The binder covered one face of the β-sheet of bacterial small ribosomal subunit protein bS6, together with an adjoining loop. This surface mixed aliphatic and aromatic side chains with polar and charged ones. All structures and outcomes described here were computed predictions, and real binding may differ.

Target sequence: MNNYEVVFIVRPDADENIIKGTIQKVSETVGNLKGQIIKTEEWGKRRLAYAIKKHSEGNYIMVNMSSTPETCKEVERVLRLSEDVIRYQAVRKVEEKTTRKTKKKTTSAHKETNDERKPE

Starting design, a helical minibinder of 83 residues: NRELIRRLRAAIRKLDAGDLAAIEEVVYSAFFFRLSKEIRRELLLVSVDAFGQEPLLSADERRRLRREFRAVLERAIREAEAQ

Predicted starting complex, target first:
Amino acid sequence: MNNYEVVFIVRPDADENIIKGTIQKVSETVGNLKGQIIKTEEWGKRRLAYAIKKHSEGNYIMVNMSSTPETCKEVERVLRLSEDVIRYQAVRKVEEKTTRKTKKKTTSAHKETNDERKPE
Amino acid sequence: NRELIRRLRAAIRKLDAGDLAAIEEVVYSAFFFRLSKEIRRELLLVSVDAFGQEPLLSADERRRLRREFRAVLERAIREAEAQ
């Protein structure tokens, strides 16, 4: 079991039902796979650093969860396939007792162009 | 917390040198979770926008991201110094 902070962005024109529904889908995915939601925070509608899919804003959500790596990958898949999510990034909490290096890297999929532009 | 401040200053030096990879280095570091919740939120707001996009960003977009991230790191230093 690892501790993850998953940040995702929902399209700016999504109403509260869509935002809550997306959060619920993530929570159900985690629960069905025996993980635990520690905390969910809606960070609100905020300006993007640059336009994504012609949007200049997005609704930012953070989900803190305890799960296996496989469960985290399934959460990423759910977010990748959602029509309402424009970006996501999962970050694993790393304990300071690991002094050699930080090796946690999450290659989050960017739903529009990133998979097509990155060599596979 | 002197070690935390040293790491934050090192990240700022990398950003000032134009190294956008410093953003991921901070977010994926072990020390990231020693930062306050508010600071982590602000850093993630910049990071998630930039993540996976580095080859596609214009020079102006890269400068904007570096400046935004840098400003949050400076606040993190001030918070750590105030503790």

Each mutant was made from, and compared with, the best design so far, called the template.

The mutant with histidine in place of Leu57 was predicted to bind the target worse. Leu57, in a binder loop, had rested against target Tyr50. The mutant could not be placed reliably, but the more polar histidine may have been a poorer partner for that ring.

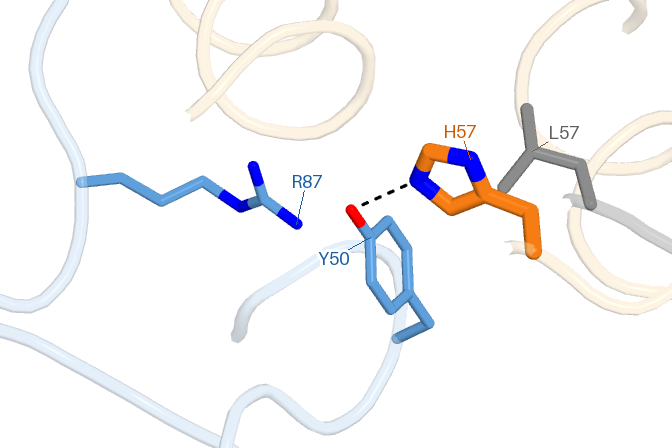
Histidine (orange) in place of Leu57 (gray), with target Tyr50 and Arg87 (blue). In every panel, a dashed line is a polar contact in that particular model; the text follows the consensus of the predictions, so the two can differ.

Methionine in place of Val48 and lysine in place of Leu65, introduced together, shifted predicted binding very unfavorably. Val48, on the binder's fourth helix, had nestled among target Val7, Ile9, Tyr60 and Arg87 to Gln89, while Leu65, on the fifth, met target Ala49. No dependable pose emerged, so crowding by methionine could not be separated from an effect of the new charge.

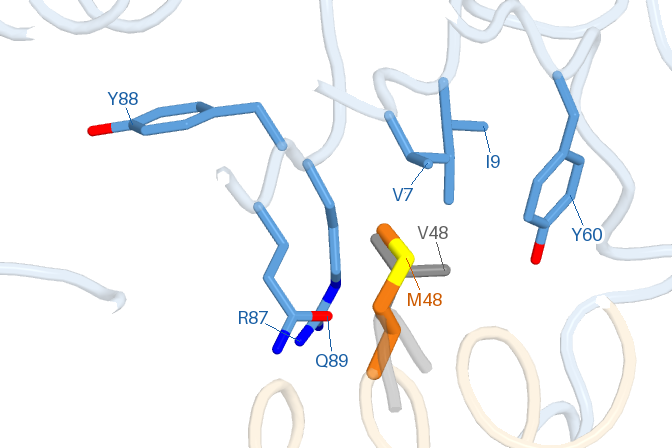
Methionine in place of Val48, with target Val7, Ile9, Tyr60 and Arg87 to Gln89.

Methionine in place of Leu45 greatly boosted predicted binding. Both side chains lay against target Trp43, Arg46 and Tyr60 from the fourth helix, and elsewhere binder Arg34 eased away from target Glu96. With the partners unchanged, the longer, unbranched methionine presumably fitted them more closely. This mutant became the template.

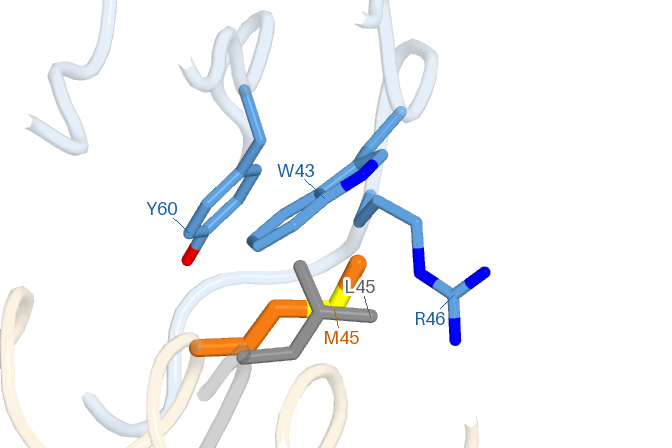
Methionine in place of Leu45, with target Trp43, Arg46 and Tyr60.

Benchmarked against the template, the mutant with asparagine in place of Met45 ranked far lower for predicted binding. Its placement was uncertain. A short, polar amide probably could not cover the rings of target Trp43 and Tyr60 as methionine or leucine had.

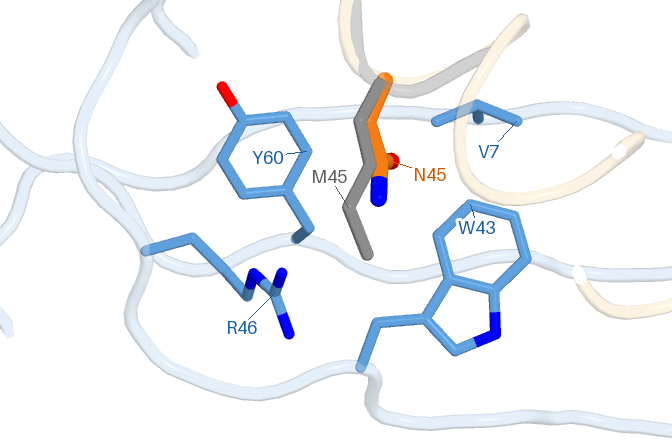
Asparagine in place of Met45, overlaid on the template pose, with target Trp43, Arg46 and Tyr60.

With asparagine in place of Arg34 and glutamine in place of Gly52, the mutant was expected to be a weaker binder than the template. On the third helix, Asn34 hydrogen-bonded to target Glu96, which arginine had only grazed. Loop residue Gly52 had brushed target Asn114, whereas glutamine found no lasting partner. These contacts did not show which change was responsible.

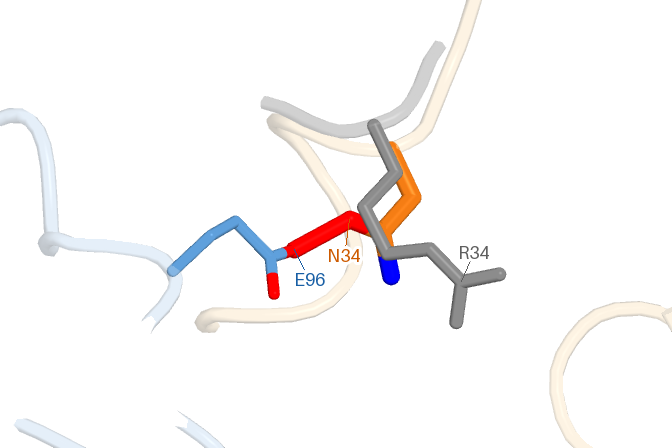
Asparagine in place of Arg34, with target Glu96.

The mutant with isoleucine in place of Arg41 was predicted to bind far worse. This fourth-helix position still touched target Trp43, but binder Leu44 lost that ring, and binder Asp49 lost its backbone hydrogen bond to target Arg87. The β-branched isoleucine may have seated the helix less well than the long, flexible arginine.

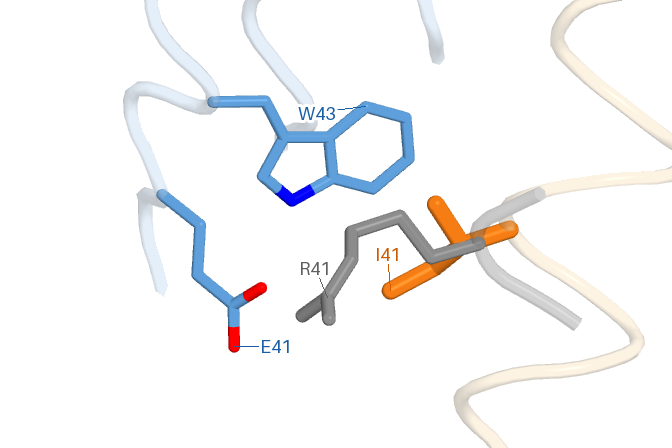
Isoleucine in place of Arg41, with target Glu41 and Trp43.

Leucine in place of Gln53, when put into the template, moved computed binding sharply for the worse. The loop glutamine had hydrogen-bonded to target Arg87, whereas leucine only leaned on Arg87 and target Tyr50. A backbone hydrogen bond to Arg87 also passed from binder Asp49 to Phe51. Added nonpolar contact apparently could not replace a polar partner for the arginine.

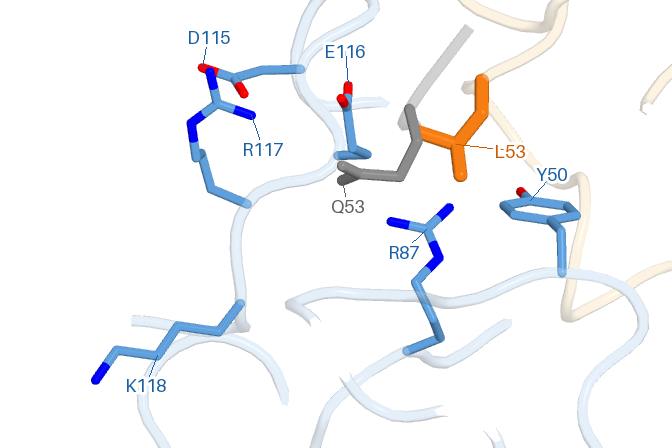
Leucine in place of Gln53, with target Tyr50, Arg87 and Asp115 to Lys118.

Phenylalanine in place of Val27 greatly reduced predicted binding. The valine, on the second helix, had touched target Val91. The mutant had no trustworthy pose, although a plausible inference was that the ring needed more room than the site offered.

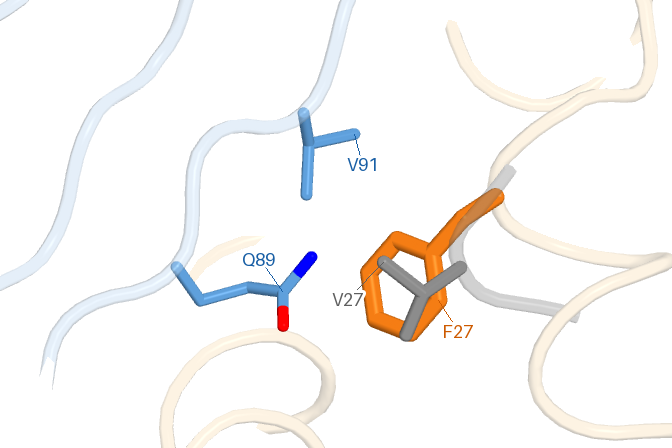
Phenylalanine in place of Val27, with target Gln89 and Val91.

Against the template, the mutant with glycine in place of Leu44 ranked far lower for modelled binding. Leu44 had bridged target Val7 and Trp43, and without it the binder's position was unresolved. Glycine offered no side chain for this hydrophobic patch and may also have destabilized the fourth helix.

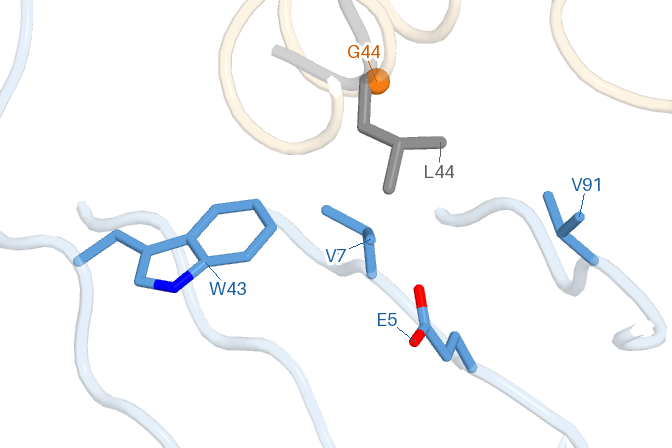
Glycine in place of Leu44, overlaid on the template pose, with target Glu5, Val7, Trp43 and Val91.

With tryptophan in place of Met45 and histidine in place of Phe51, the mutant was predicted to be much the weaker binder. Met45 had lain against target Trp43, Arg46 and Tyr60, and loop residue Phe51 against target Gln89, Asn114 and Arg117. The new contacts could not be established. Tryptophan may have been too bulky, but neither change was tested alone.

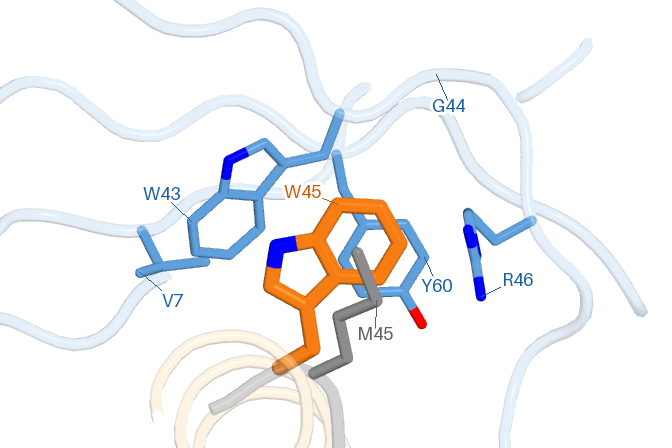
Tryptophan in place of Met45, overlaid on the template pose, with target Trp43, Arg46 and Tyr60.

The mutant with glutamine in place of Phe33 and tyrosine in place of Phe51 was predicted to bind better. On the third helix, Phe33 had covered target Glu5 and Val91 to Lys93, whereas glutamine met Lys93 and Val94. Tyr51 retained target Gln89 and Asn114. The binder shifted, bringing its Leu44 onto target Val91 and breaking the salt bridge from its Arg40 to target Glu5. More polar side chains may have suited these largely polar surroundings, though the credit could not be divided. Both changes were carried forward.

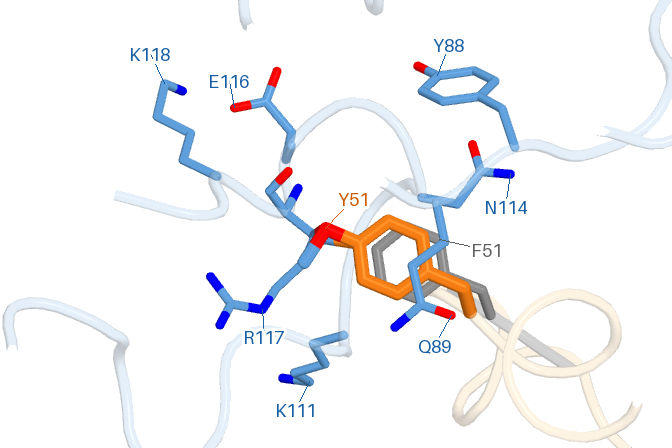
Tyrosine in place of Phe51, with target Gln89, Asn114 and Arg117.

Lysine in place of Leu65, introduced alone into this template, shifted predicted binding very unfavorably. Leucine had covered target Ala49 and Tyr50, while lysine held neither. Hydrogen bonds from binder Asp49 to target Tyr60 and from binder Gln53 to target Arg87 also disappeared. New contacts, including a salt bridge from binder Arg7 to target Glu96, did not compensate, suggesting that the target loop needed a nonpolar partner here.

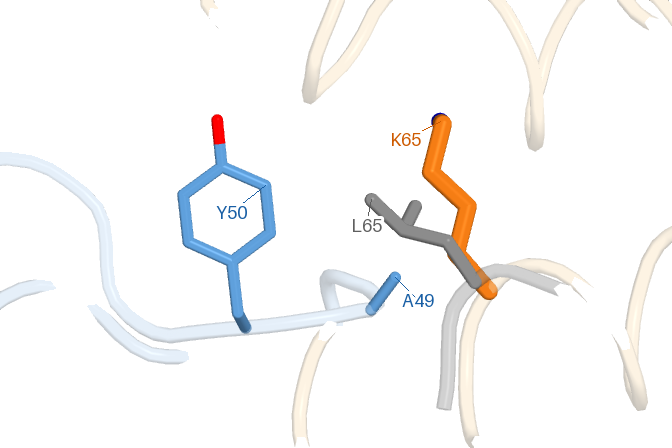
Lysine in place of Leu65, with target Ala49 and Tyr50.

Leucine in place of Gly52 reduced computed binding. Neither residue engaged the target consistently, but the pose moved: binder Arg64 gained a hydrogen bond to the backbone of target Ala49, and binder Asp49 left target Leu48. The cost was probably indirect, arising from the shape of the binder loop.

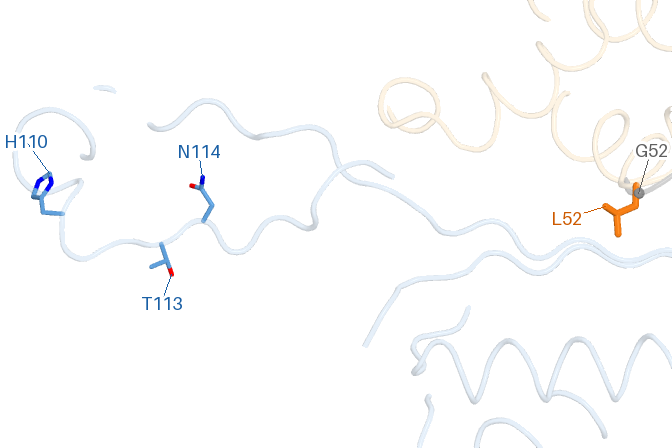
Leucine in place of Gly52, with target His110, Thr113 and Asn114.

Compared with the template, the mutant with tyrosine in place of Gly52 ranked far lower for predicted binding. The ring found no stable partner, and the binder moved again. Its Asp49 parted from target Leu48, and its Gln53 lost the hydrogen bond to target Arg87, suggesting that bulk here disturbed neighboring contacts.

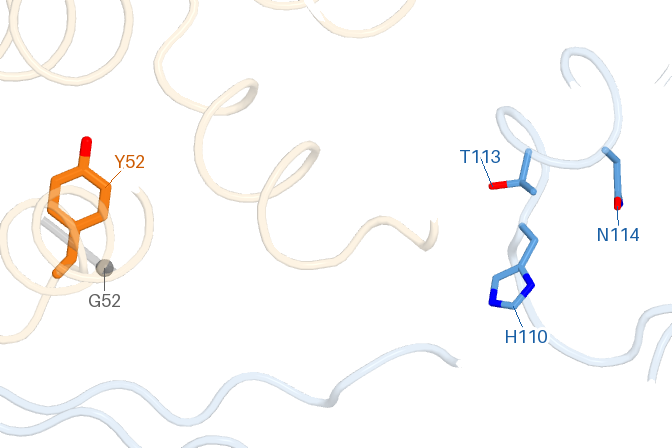
Tyrosine in place of Gly52, with target His110, Thr113 and Asn114.

Versus the template, the mutant with proline in place of Gly52 was expected to be the weaker binder. Proline likewise made no persistent contact, and the bond from binder Gln53 to target Arg87 was lost. The loop may have relied on backbone angles most accessible to glycine.

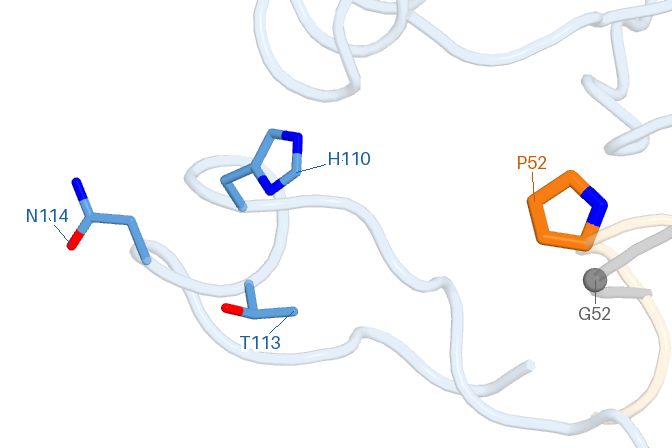
Proline in place of Gly52, with target His110, Thr113 and Asn114.

The mutant with arginine in place of Leu44 and leucine in place of Glu54 was predicted to bind about as well as the template. Arginine preserved the contacts with target Val7, Trp43 and Val91, presumably through its aliphatic stem, and added a salt bridge to target Glu5 and hydrogen bonds to the Glu5 and Gln89 backbones. Binder Val48, however, lost its backbone bond to target Gln89, perhaps offsetting these gains. Loop position 54 had no regular partner in either form. Neither change was kept.

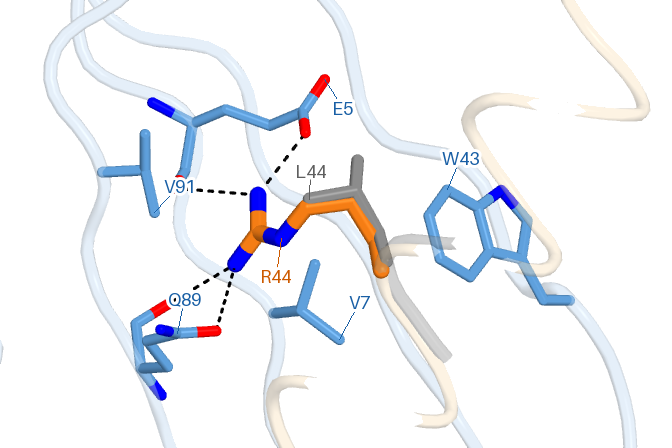
Arginine in place of Leu44, with target Glu5, Val7, Trp43, Gln89 and Val91.

Glutamine in place of Asp49 boosted predicted binding. At the end of the fourth helix, it kept the hydrogen bonds to target Tyr60 and the Ala49 backbone, and the backbone bonds to target Tyr50 and Arg87. It still touched target Leu48 but now reached Ile52 instead of resting on Ala49, and binder Met45 gained a backbone bond to Tyr60. A longer, neutral side chain probably suited this partly hydrophobic site. The mutant became the template.

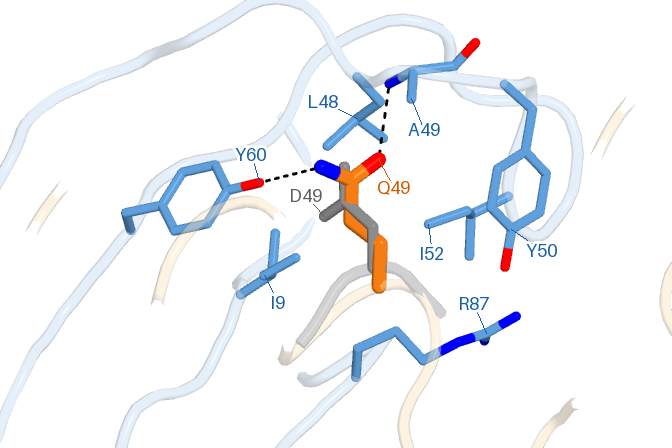
Glutamine in place of Asp49, with target Leu48, Ala49, Tyr50, Ile52, Tyr60 and Arg87.

Benchmarked against that template, the mutant with leucine in place of Arg64 ranked about equally for computed binding. Arginine, on the fifth helix, had rested on target Ala49, whereas leucine only skimmed Ala49 and Tyr50, and binder Ala30 left target Val94. These contacts appeared to matter little, and the template was retained.

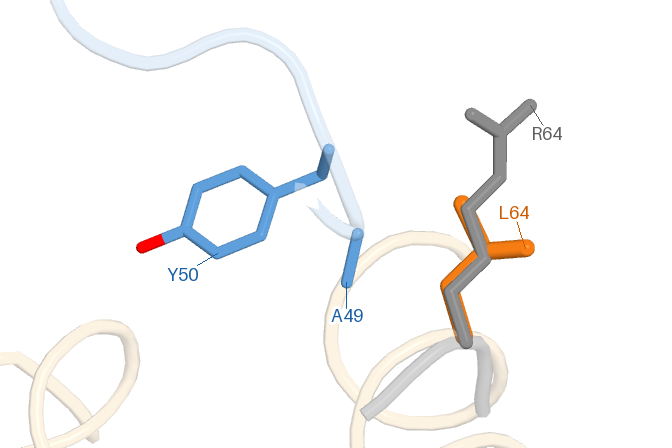
Leucine in place of Arg64, with target Ala49 and Tyr50.

With phenylalanine in place of Gln49, the mutant was predicted to be by far the weaker binder. The ring touched more of the target, including Ile9, but gave up the hydrogen bonds to target Ala49, Tyr60 and Arg87. Binder Leu44 and Val48 also lost target Val91 and Tyr60, respectively, and binder Arg41 approached the like-charged target Arg46. Broader packing seemingly could not repay the loss of the polar network.

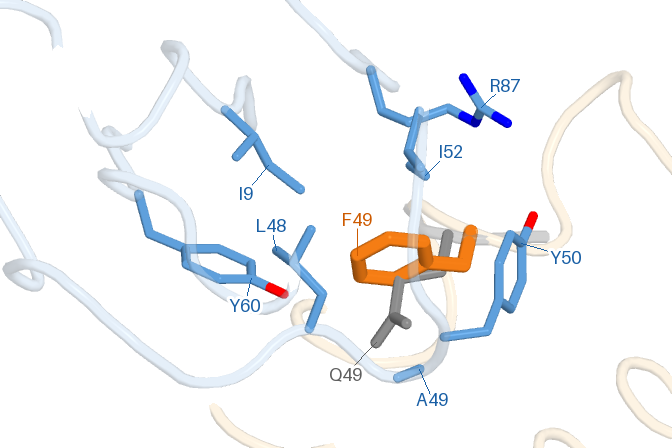
Phenylalanine in place of Gln49, with the template overlaid on the mutant pose, and target Ile9, Ala49, Tyr60 and Arg87.

The best design carried Gln33, Met45, Gln49 and Tyr51. It ranked far above the start for predicted binding, and its interface was modelled with confidence.

Final sequence: NRELIRRLRAAIRKLDAGDLAAIEEVVYSAFFQRLSKEIRRELLMVSVQAYGQEPLLSADERRRLRREFRAVLERAIREAEAQ

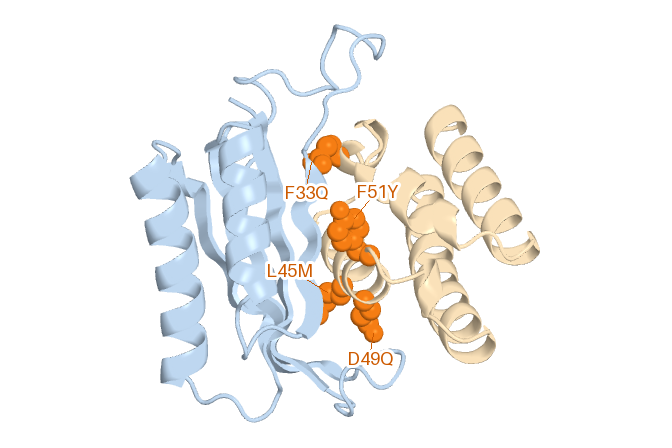
The final complex, with the target pale blue, the binder pale orange and side chains that differ from the start as orange spheres.

Overall, the predictions favored a binder whose fourth helix laid closely fitting side chains across target Val7, Ile9, Trp43 and Tyr60: arginine at 41, a long aliphatic stretch at 44, methionine at 45 and, on less direct evidence, valine at 48. Beside this core they favored hydrogen-bonding glutamines at binder positions 49 and 53, facing the target loop, Tyr60 and Arg87, with glycine at binder position 52. Binder leucines 57 and 65 were preferred against target Tyr50, as was a small valine at binder position 27. Binder Gln33 and Tyr51 were supported only as a pair, and position 64 tolerated leucine. The predictions disfavored a short polar residue at binder position 45, glycine at 44, isoleucine at 41, phenylalanine at 27, lysine at 65, each tested replacement of Gly52, and trading the hydrogen bonds at 49 or 53 for hydrophobic contact.